Designing a minibinder against a bacterial Xre family protein

How does a small protein hold on to a surface that is partly oily and partly polar? Our target, a putative Xre family DNA-binding protein from bacteria, presents helices and loops in which valine, leucine and methionine lie alongside threonine, asparagine and histidine. Covering nonpolar groups is generally favorable, but a polar group that gives up its water needs a new partner, and a binder has to meet both demands with one shape.

Here is the target sequence: MDMRRLVGRNAARIRRQKGLTQEQLAERSGLSQQYISGLEQGRRNPTVVTLFELATALGVSHVDLVQPD

And here is the starting minibinder, 92 residues long: SNLTDAEKRERVQKYIAKMAETAKADGDEEMQTFVKALGELVEVMAKRPGVNAIDALGFLLQLQHPKDAEPLVKFFKKHPGLKADLDALLAQ

Co-folded model of the target and the binder:
């Protein structure tokens, strides 16, 4: 399983659990909706900085985004 | 000649410790937080089958866009020896 798919699935799961749309997550994180969509589909390789921004916007720890599924 | 997974973990841990010491010496609290998170993420990712610590480090520091790496660019401009060490480590 590649890491991009793992991060994408975790981000999508947590976003839905928090009741956020991709647009709302984009607004909170300062990332574009297109970036969020691509990230959730496993098409993006987020850096540590991006993982921090996403975790903050989602109200979780950055390690939650890389947990094994 | 190839490193074991344990040897890869040790080299990555030493490199991350050097980054942390450098960020602390700079008084750079943002980079200290970044490096702590980097170490935690590497540890979790390297537990996956087929993923070693060098690959995890490369994934977390790989640039897709220049702006995603801006904090690292500033840090490595100040510490070009750390950038050279990183490039050598990722070539393993």
């Amino acid at each position: 399983m590649d890491m991009r798919r793992l991060v994408g699935r975790n981000a999508a799961r947590i976003r839905r659990q928090k009741g956020l749309t991709q647009e709302q997550l984009a607004e909170r994180s300062g990332l574009s909706q297109q970036y969020i969509s691509g990230l959730e589909q496993g098409r993006r390789n987020p850096t540590v900085v991006t993982l921090f921004e996403l975790a903050t916007a989602l109200g979780v720890s950055h390690v939650d985004l890389v947990q094994p599924d | 000649s190839n490193l074991t997974d344990a040897e890869k973990r040790e080299r990555v841990q030493k490199y991350i410790a050097k980054m942390a010491e450098t960020a602390k010496a700079d008084g750079d609290e943002e980079m200290q937080t970044f490096v702590k998170a980097l170490g935690e993420l590497v540890e979790v990712m390297a537990k996956r089958p087929g993923v070693n610590a060098i690959d995890a480090l490369g994934f977390l520091l790989q640039l897709q866009h220049p702006k995603d790496a801006e904090p690292l660019v500033k840090f490595f401009k100040k510490h070009p020896g750390l950038k050279a060490d990183l490039d050598a480590l990722l070539a393993q």

All the structures and binding outcomes we will discuss come from computation, and none has been measured. Each variant makes replacements in the baseline, meaning the best binder so far. At the outset the model cannot place the binder reliably on the target, so we cannot say what its residues touch.

We begin with two replacements in a binder loop, Gln64 to Phe and Asp68 to Tyr. Predicted affinity stays about the same. The two aromatic rings bring no definite binding arrangement, and we keep the starting design.

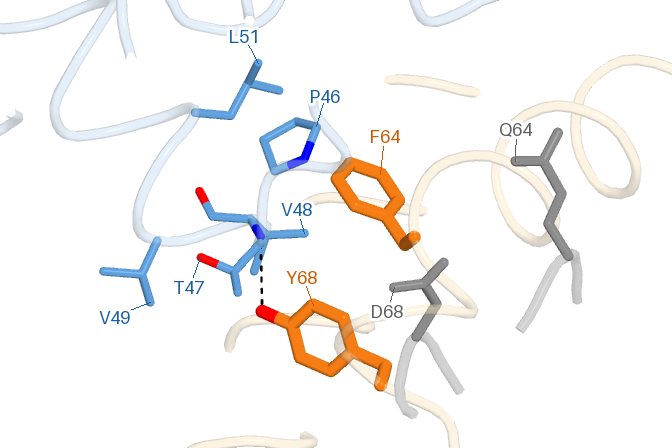
Gln64 to Phe and Asp68 to Tyr near target Pro46, Thr47 and Val49, with the old binder overlaid on the new pose, old side chains gray, new ones orange and target residues blue. Here and below, any dashes link polar atoms that lie close in one sampled model; the text counts only contacts that most of the models share.

Next we take Phe59 to Leu, in the binder's third helix, together with Gln64 to Trp. This variant is predicted to bind worse. Its placement is still uncertain, and we cannot separate the loss of one ring from the addition of another.

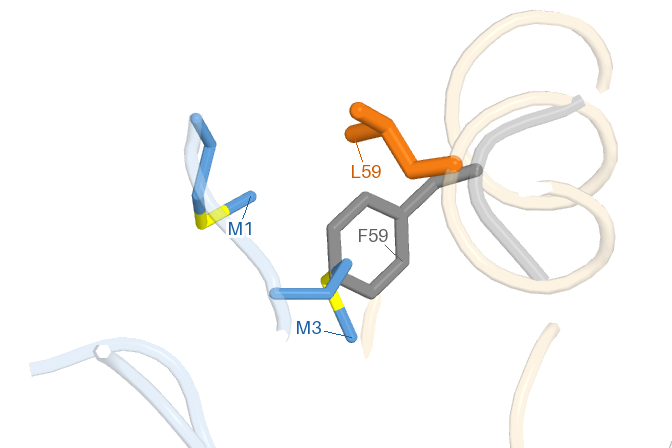
Phe59 to Leu near target Met1 and Met3, with the old binder overlaid on the new pose.

Now consider Asp68 to Phe alone, exchanging a loop carboxylate for a nonpolar ring. Predicted affinity falls. The loss belongs to this replacement, though there are no dependable contacts to explain it.

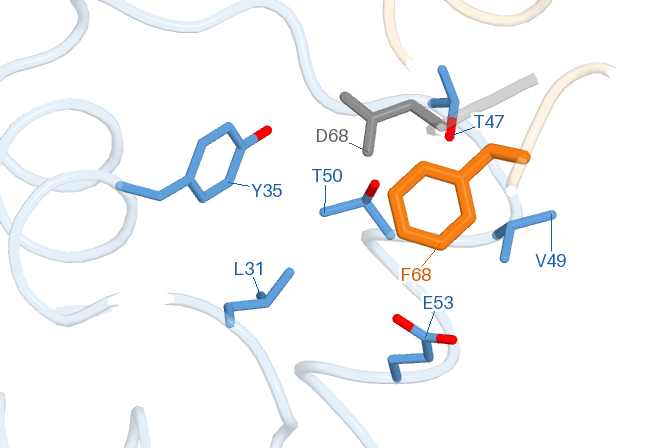
Asp68 to Phe, with target Tyr35, Thr47, Val49 and Thr50.

Leu60 to Lys and Pro71 to Glu put charges into the binder's third and fourth helices. The pair is predicted to impair binding. Burying a charge could be costly, but without a settled complex that is conjecture.

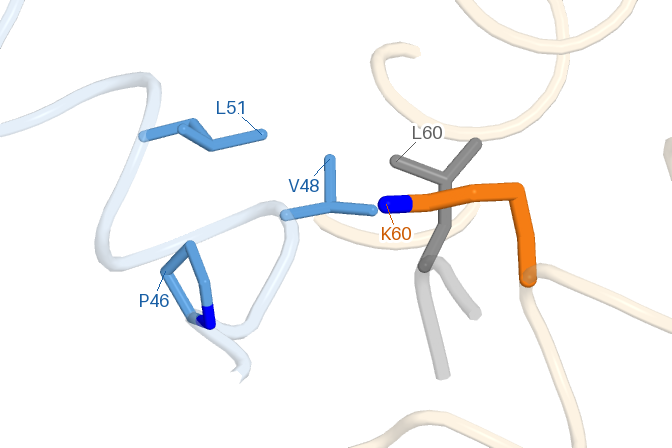
Leu60 to Lys, with target Pro46, Val48 and Leu51.

Another variant combines Leu60 to Ile, which moves a branch in the side chain, with Gln64 to Tyr in the loop. It is less likely to bind, by the model, and how it would sit on the target remains unclear.

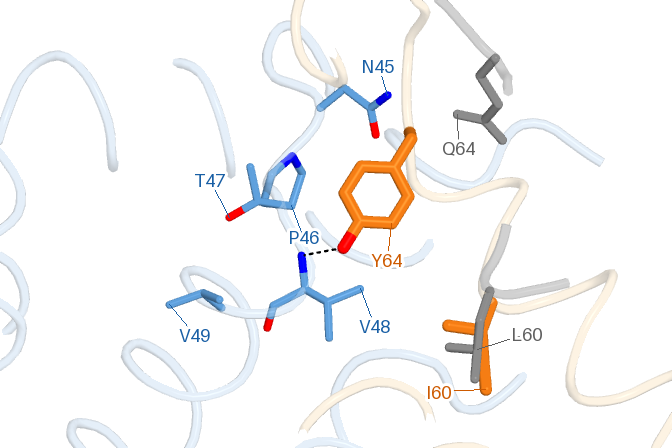
Leu60 to Ile and Gln64 to Tyr near target Asn45 through Val49, with the old binder overlaid on the new pose.

What about Leu60 to Val by itself? Predicted affinity decreases, again with no reliable placement. Since the lysine and isoleucine variants also lose ground, leucine's particular shape or its preference for helices may matter, although only valine is tested alone.

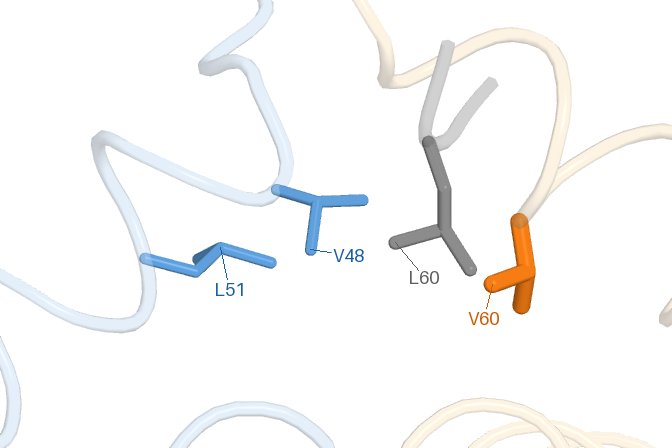
Leu60 to Val, with target Val48 and Leu51.

We move to the binder's second helix for Phe34 to Gly, paired with Pro71 to Glu in the fourth. The result is predicted to bind worse, and its contacts are unresolved. Glycine removes a large nonpolar surface and may loosen the helix, but the glutamate could also be responsible.

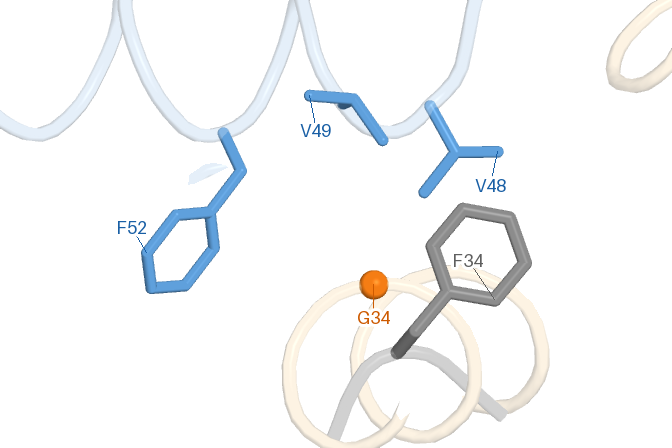
Phe34 to Gly, with target Val48, Val49 and Phe52.

Glu40 to Ala, in the second helix, and Arg48 to Met, in the following loop, remove two charges from the binder. Predicted affinity falls. No trustworthy complex emerges to tell us which removal matters.

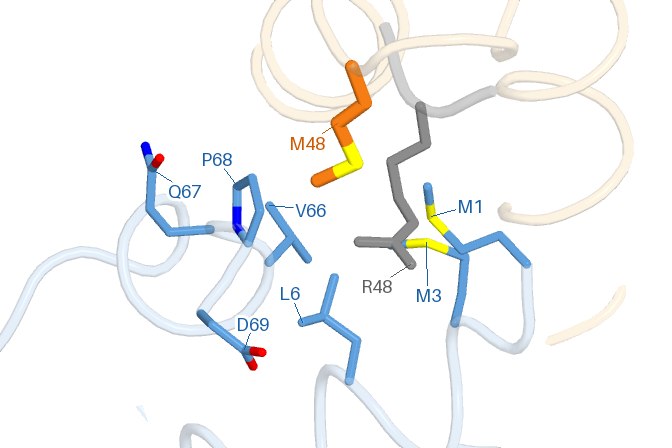
Arg48 to Met, with target Met3, Leu6, Val66 and Pro68.

Glu40 to Gln keeps roughly the same shape while turning an acid into an amide. This is predicted to impair binding, with the placement still undetermined. Both variants that neutralize this position fare worse, which suggests that the carboxylate is useful.

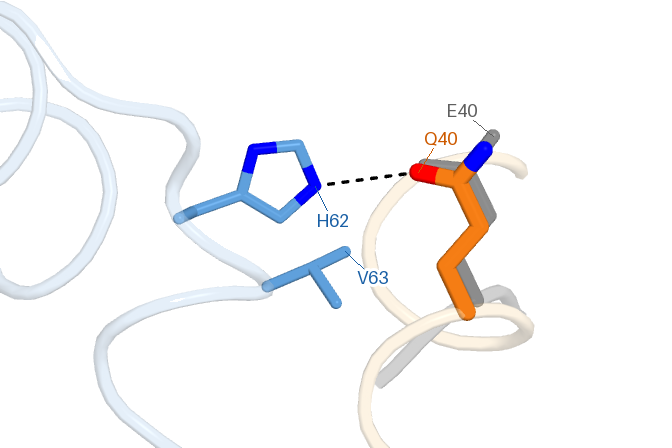
Glu40 to Gln, with target His62 and Val63.

Still working from the starting design, we take Ala37 to Val, one turn away on the same helix. Predicted affinity rises, and this becomes the baseline. The model now settles on a definite complex, with binder Val37 resting against target Val48 and His62. The two added methyl groups plausibly fill a space that alanine leaves open.

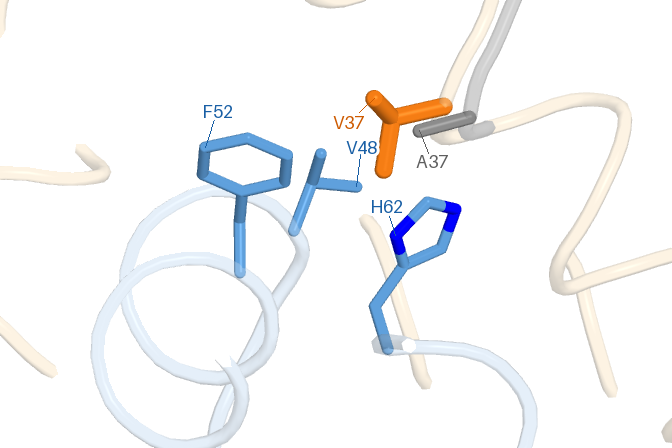
Ala37 to Val, with target Val48, Phe52 and His62.

On that baseline come Glu40 to Asp and Arg48 to Ala. Beforehand, the glutamate hydrogen bonds to target His62, while the arginine lies against target Leu6 and close to the positive charge of target Arg9. The variant is predicted to bind far better, and both replacements carry forward.

Binder Asp40 keeps the hydrogen bond with a shorter side chain, and Ala48 meets target Pro68. Relief of charge repulsion is a likely contributor, as is a less flexible acid, but neither is isolated. Removing the arginine was not enough in the earlier variant that also lost the acid and lacked Val37.

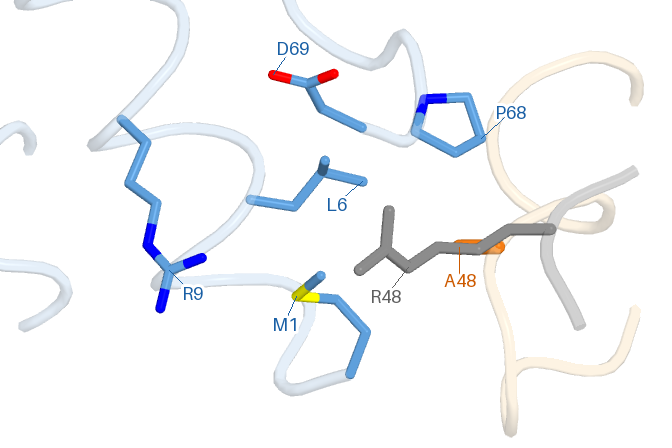
Arg48 to Ala, with target Leu6, Arg9 and Pro68.

Next are His65 to Asn, in a binder loop, and Leu72 to Ile, in the fourth helix. Neither original residue touches the target consistently. Predicted affinity increases, so the pair joins the baseline. The new residues make no persistent contact either, leaving the gain unexplained by the interface.

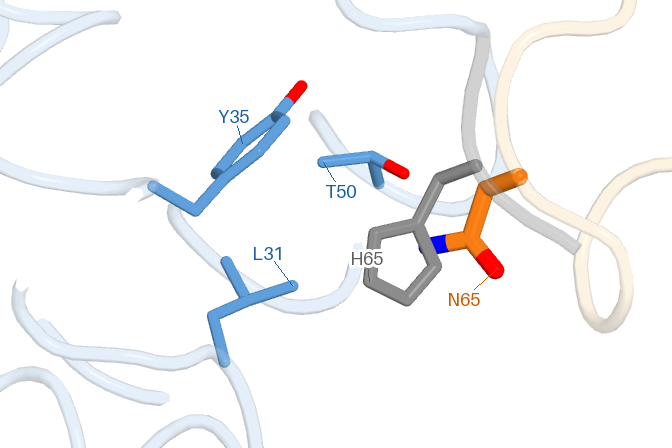
His65 to Asn, with target Leu31, Tyr35 and Thr50.

Now we pair Met45 to Phe with Phe59 to His. The methionine, in the second helix, touches target Met3 and Val66, and the original phenylalanine lies across target Met3, Arg4, Val7 and Asn45. Predicted affinity falls sharply.

Binder Phe45 keeps the methionine's partners and adds target Leu6, but His59 reaches only target Met3. Elsewhere, binder Phe34, Ala48 and Val51 lose their respective contacts with target Val49, Pro68 and Met3. The smaller, more polar histidine may cover its patch poorly, and the bulk at position 45 may shift the binder.

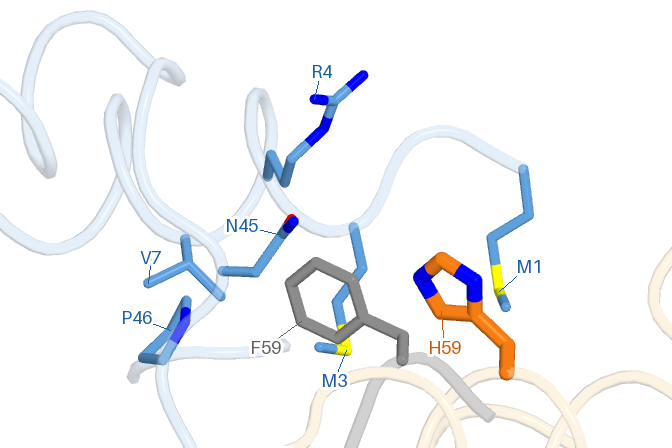
Phe59 to His, with target Met3, Arg4, Val7 and Asn45.

Asp55 to Trp and Phe59 to Thr both lie in the third helix, where the aspartate only grazes target Met3 and the phenylalanine covers the patch just described. This variant is much less likely to bind, by the model. Binder Trp55 does settle against target Met3, but Thr59 hardly reaches it, and binder Val51 loses target Met1 and Met3. A large ring one turn away apparently cannot stand in for the ring at position 59.

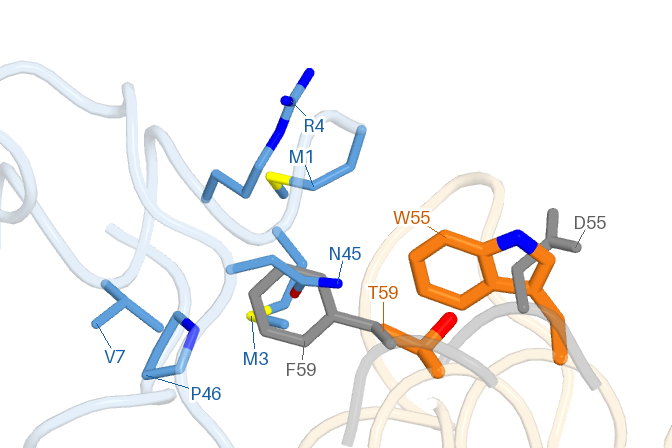
Asp55 to Trp and Phe59 to Thr, with target Met1, Met3, Arg4 and Val7.

Lys67 to Glu and Asp68 to Arg reverse two neighboring charges in a binder loop, where neither residue has a lasting contact with the target. Predicted affinity is essentially unchanged, and the baseline stands. Binder Glu67 finds no regular partner, and Arg68 only brushes target Val49 and Thr50, perhaps too lightly to matter.

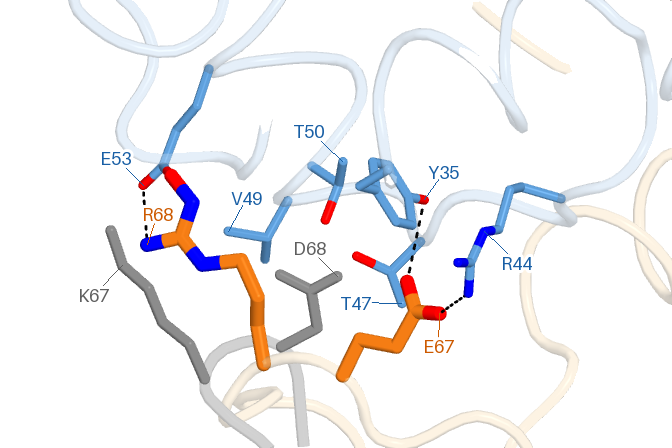
Lys67 to Glu and Asp68 to Arg, with target Thr47, Val49, Thr50 and Glu53.

Consider Leu41 to Tyr together with Phe59 to Tyr. The leucine, in the second helix, sits against target Val48, His62 and Val66, and the phenylalanine has its usual partners. The combination is predicted to bind worse.

Yet binder Tyr59 retains those partners, while Tyr41 adds target Leu51 and Val63 and hydrogen bonds to the backbone of target Phe52 and His62. Binder Asp40 and Leu60 also gain packing against target His62 and Val48, respectively. These contacts do not explain the loss, though the cost of taking hydroxyl groups out of water might.

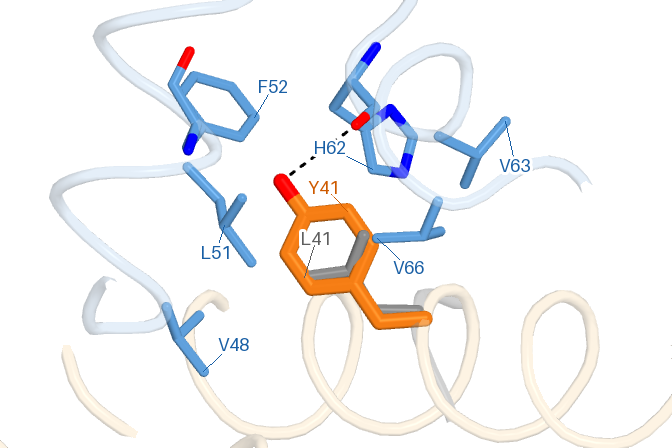
Leu41 to Tyr, with target Val48, Leu51, Phe52, His62 and Val66.

Asp55 to Glu and Asp68 to Glu lengthen two binder acids by one carbon each. In the baseline, the first just reaches target Met3 and the second has no consistent partner. Predicted affinity decreases.

Binder Glu55 still only skims that methionine. Glu68 hydrogen bonds to target Thr47 and Thr50 and rests against Thr47 and Val49, but it also comes close to the negative charge of target Glu53. Meanwhile binder Leu60 gains contact with target Val48, and binder Phe59 loses target Val7. Repulsion between the acids may outweigh the new hydrogen bonds, although we cannot assign the loss to either replacement alone.

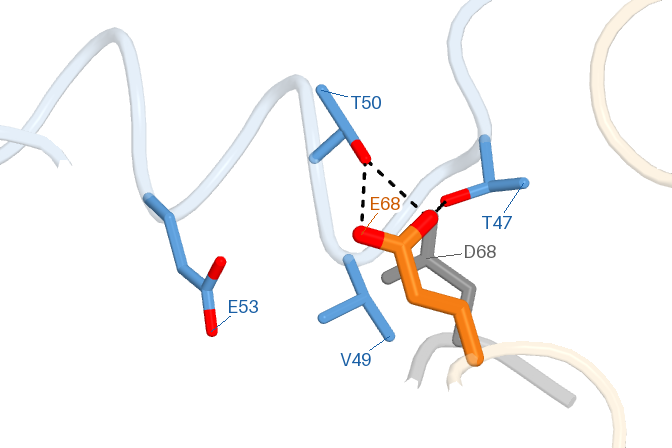
Asp68 to Glu, with target Thr47, Val49, Thr50 and Glu53.

We turn to Val37 to Ala, paired with Gln64 to Met. In this baseline the valine touches target Val48, Phe52 and His62, while the loop glutamine lies against target Asn45 and hydrogen bonds to its backbone. The variant is predicted to bind far worse, and the model no longer finds a definite complex. That fits the earlier gain from valine alone, but the methionine, which lacks glutamine's amide, may share the responsibility.

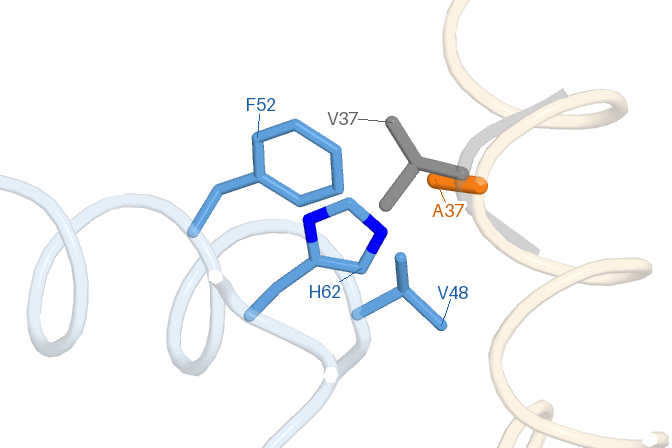
Val37 to Ala, with target Val48, Phe52 and His62.

Now take Gln62 to Gly with Lys67 to Glu, both in the loop between the binder's third and fourth helices. The glutamine hydrogen bonds to target Asn45, and the lysine has no persistent contact. The pair is predicted to improve binding and joins the baseline.

Binder Gly62 only grazes target Thr47, and Glu67 has no steady partner. Along the second helix, however, binder Thr33 and Phe34 now meet target Phe52, and binder Leu41 reaches target Leu51. In exchange, binder Phe34 leaves target Val48 and binder Val51 leaves target Met1. Glycine's flexible backbone may let the binder settle differently, though its effect is not separated from that of the charge reversal.

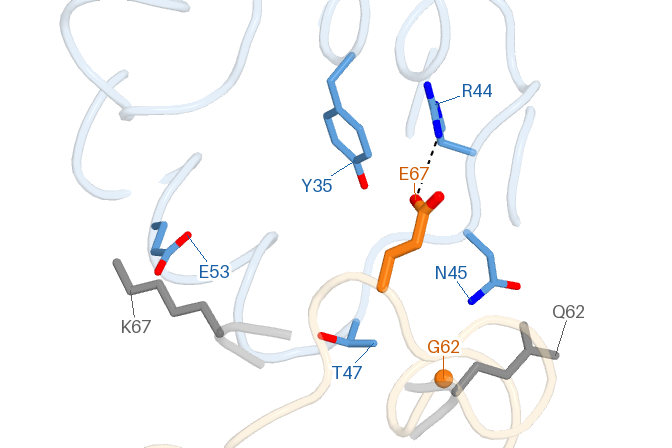
Gln62 to Gly and Lys67 to Glu, with target Arg44, Asn45 and Thr47.

This variant is the best overall and is predicted to bind far better than the starting design, with an interface that the model places confidently. It carries Ala37 to Val, Glu40 to Asp, Arg48 to Ala, Gln62 to Gly, His65 to Asn, Lys67 to Glu and Leu72 to Ile.

Here is its sequence: SNLTDAEKRERVQKYIAKMAETAKADGDEEMQTFVKVLGDLVEVMAKAPGVNAIDALGFLLGLQNPEDAEPIVKFFKKHPGLKADLDALLAQ

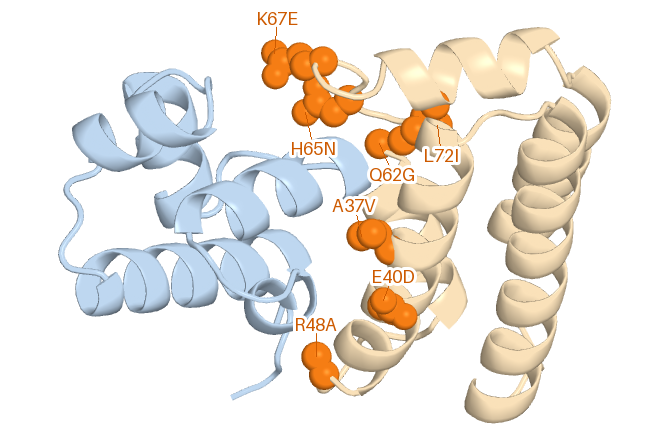
The whole final complex, with the target pale blue, the binder pale orange and the side chains that differ from the start shown as orange spheres.

So what does this target want from a binder? The predictions favor a largely nonpolar face along the second helix. Binder Phe34 covers target Val49 and Phe52, while binder Leu41, Val44 and Met45 continue across a surface that includes target Leu51, Val63, Val66 and Met3. The clearest single lesson is at binder position 37, where a branched valine against target Val48, Phe52 and His62 is preferred to alanine. Beside this face, the model favors an acid at position 40 to hydrogen bond with target His62, and aspartate there does well in combination with a small, uncharged residue at position 48.

On the binder's third helix, the predictions favor keeping Phe59 over target Met3, Arg4, Val7 and Asn45. Every variant that replaces it fares worse, though each also carries another replacement. They likewise favor leucine at binder position 60, whose backbone hydrogen bonds to that of target Val48 in the final complex. There, too, the short acid of binder Asp68 hydrogen bonds to target Thr47 and Thr50, and binder Pro71 and Ile72 rest against target Val49. In the loop between, glycine at 62 and glutamate at 67 are favored as a pair, despite making little contact themselves.

The predictions argue against neutralizing binder position 40 or shrinking positions 37 and 59, and they suggest keeping positive charge away from target Arg9 and negative charge away from target Glu53. They also caution against adding bulk or hydrogen bonds for their own sake, since a variant can touch more of this target and still be predicted to bind worse.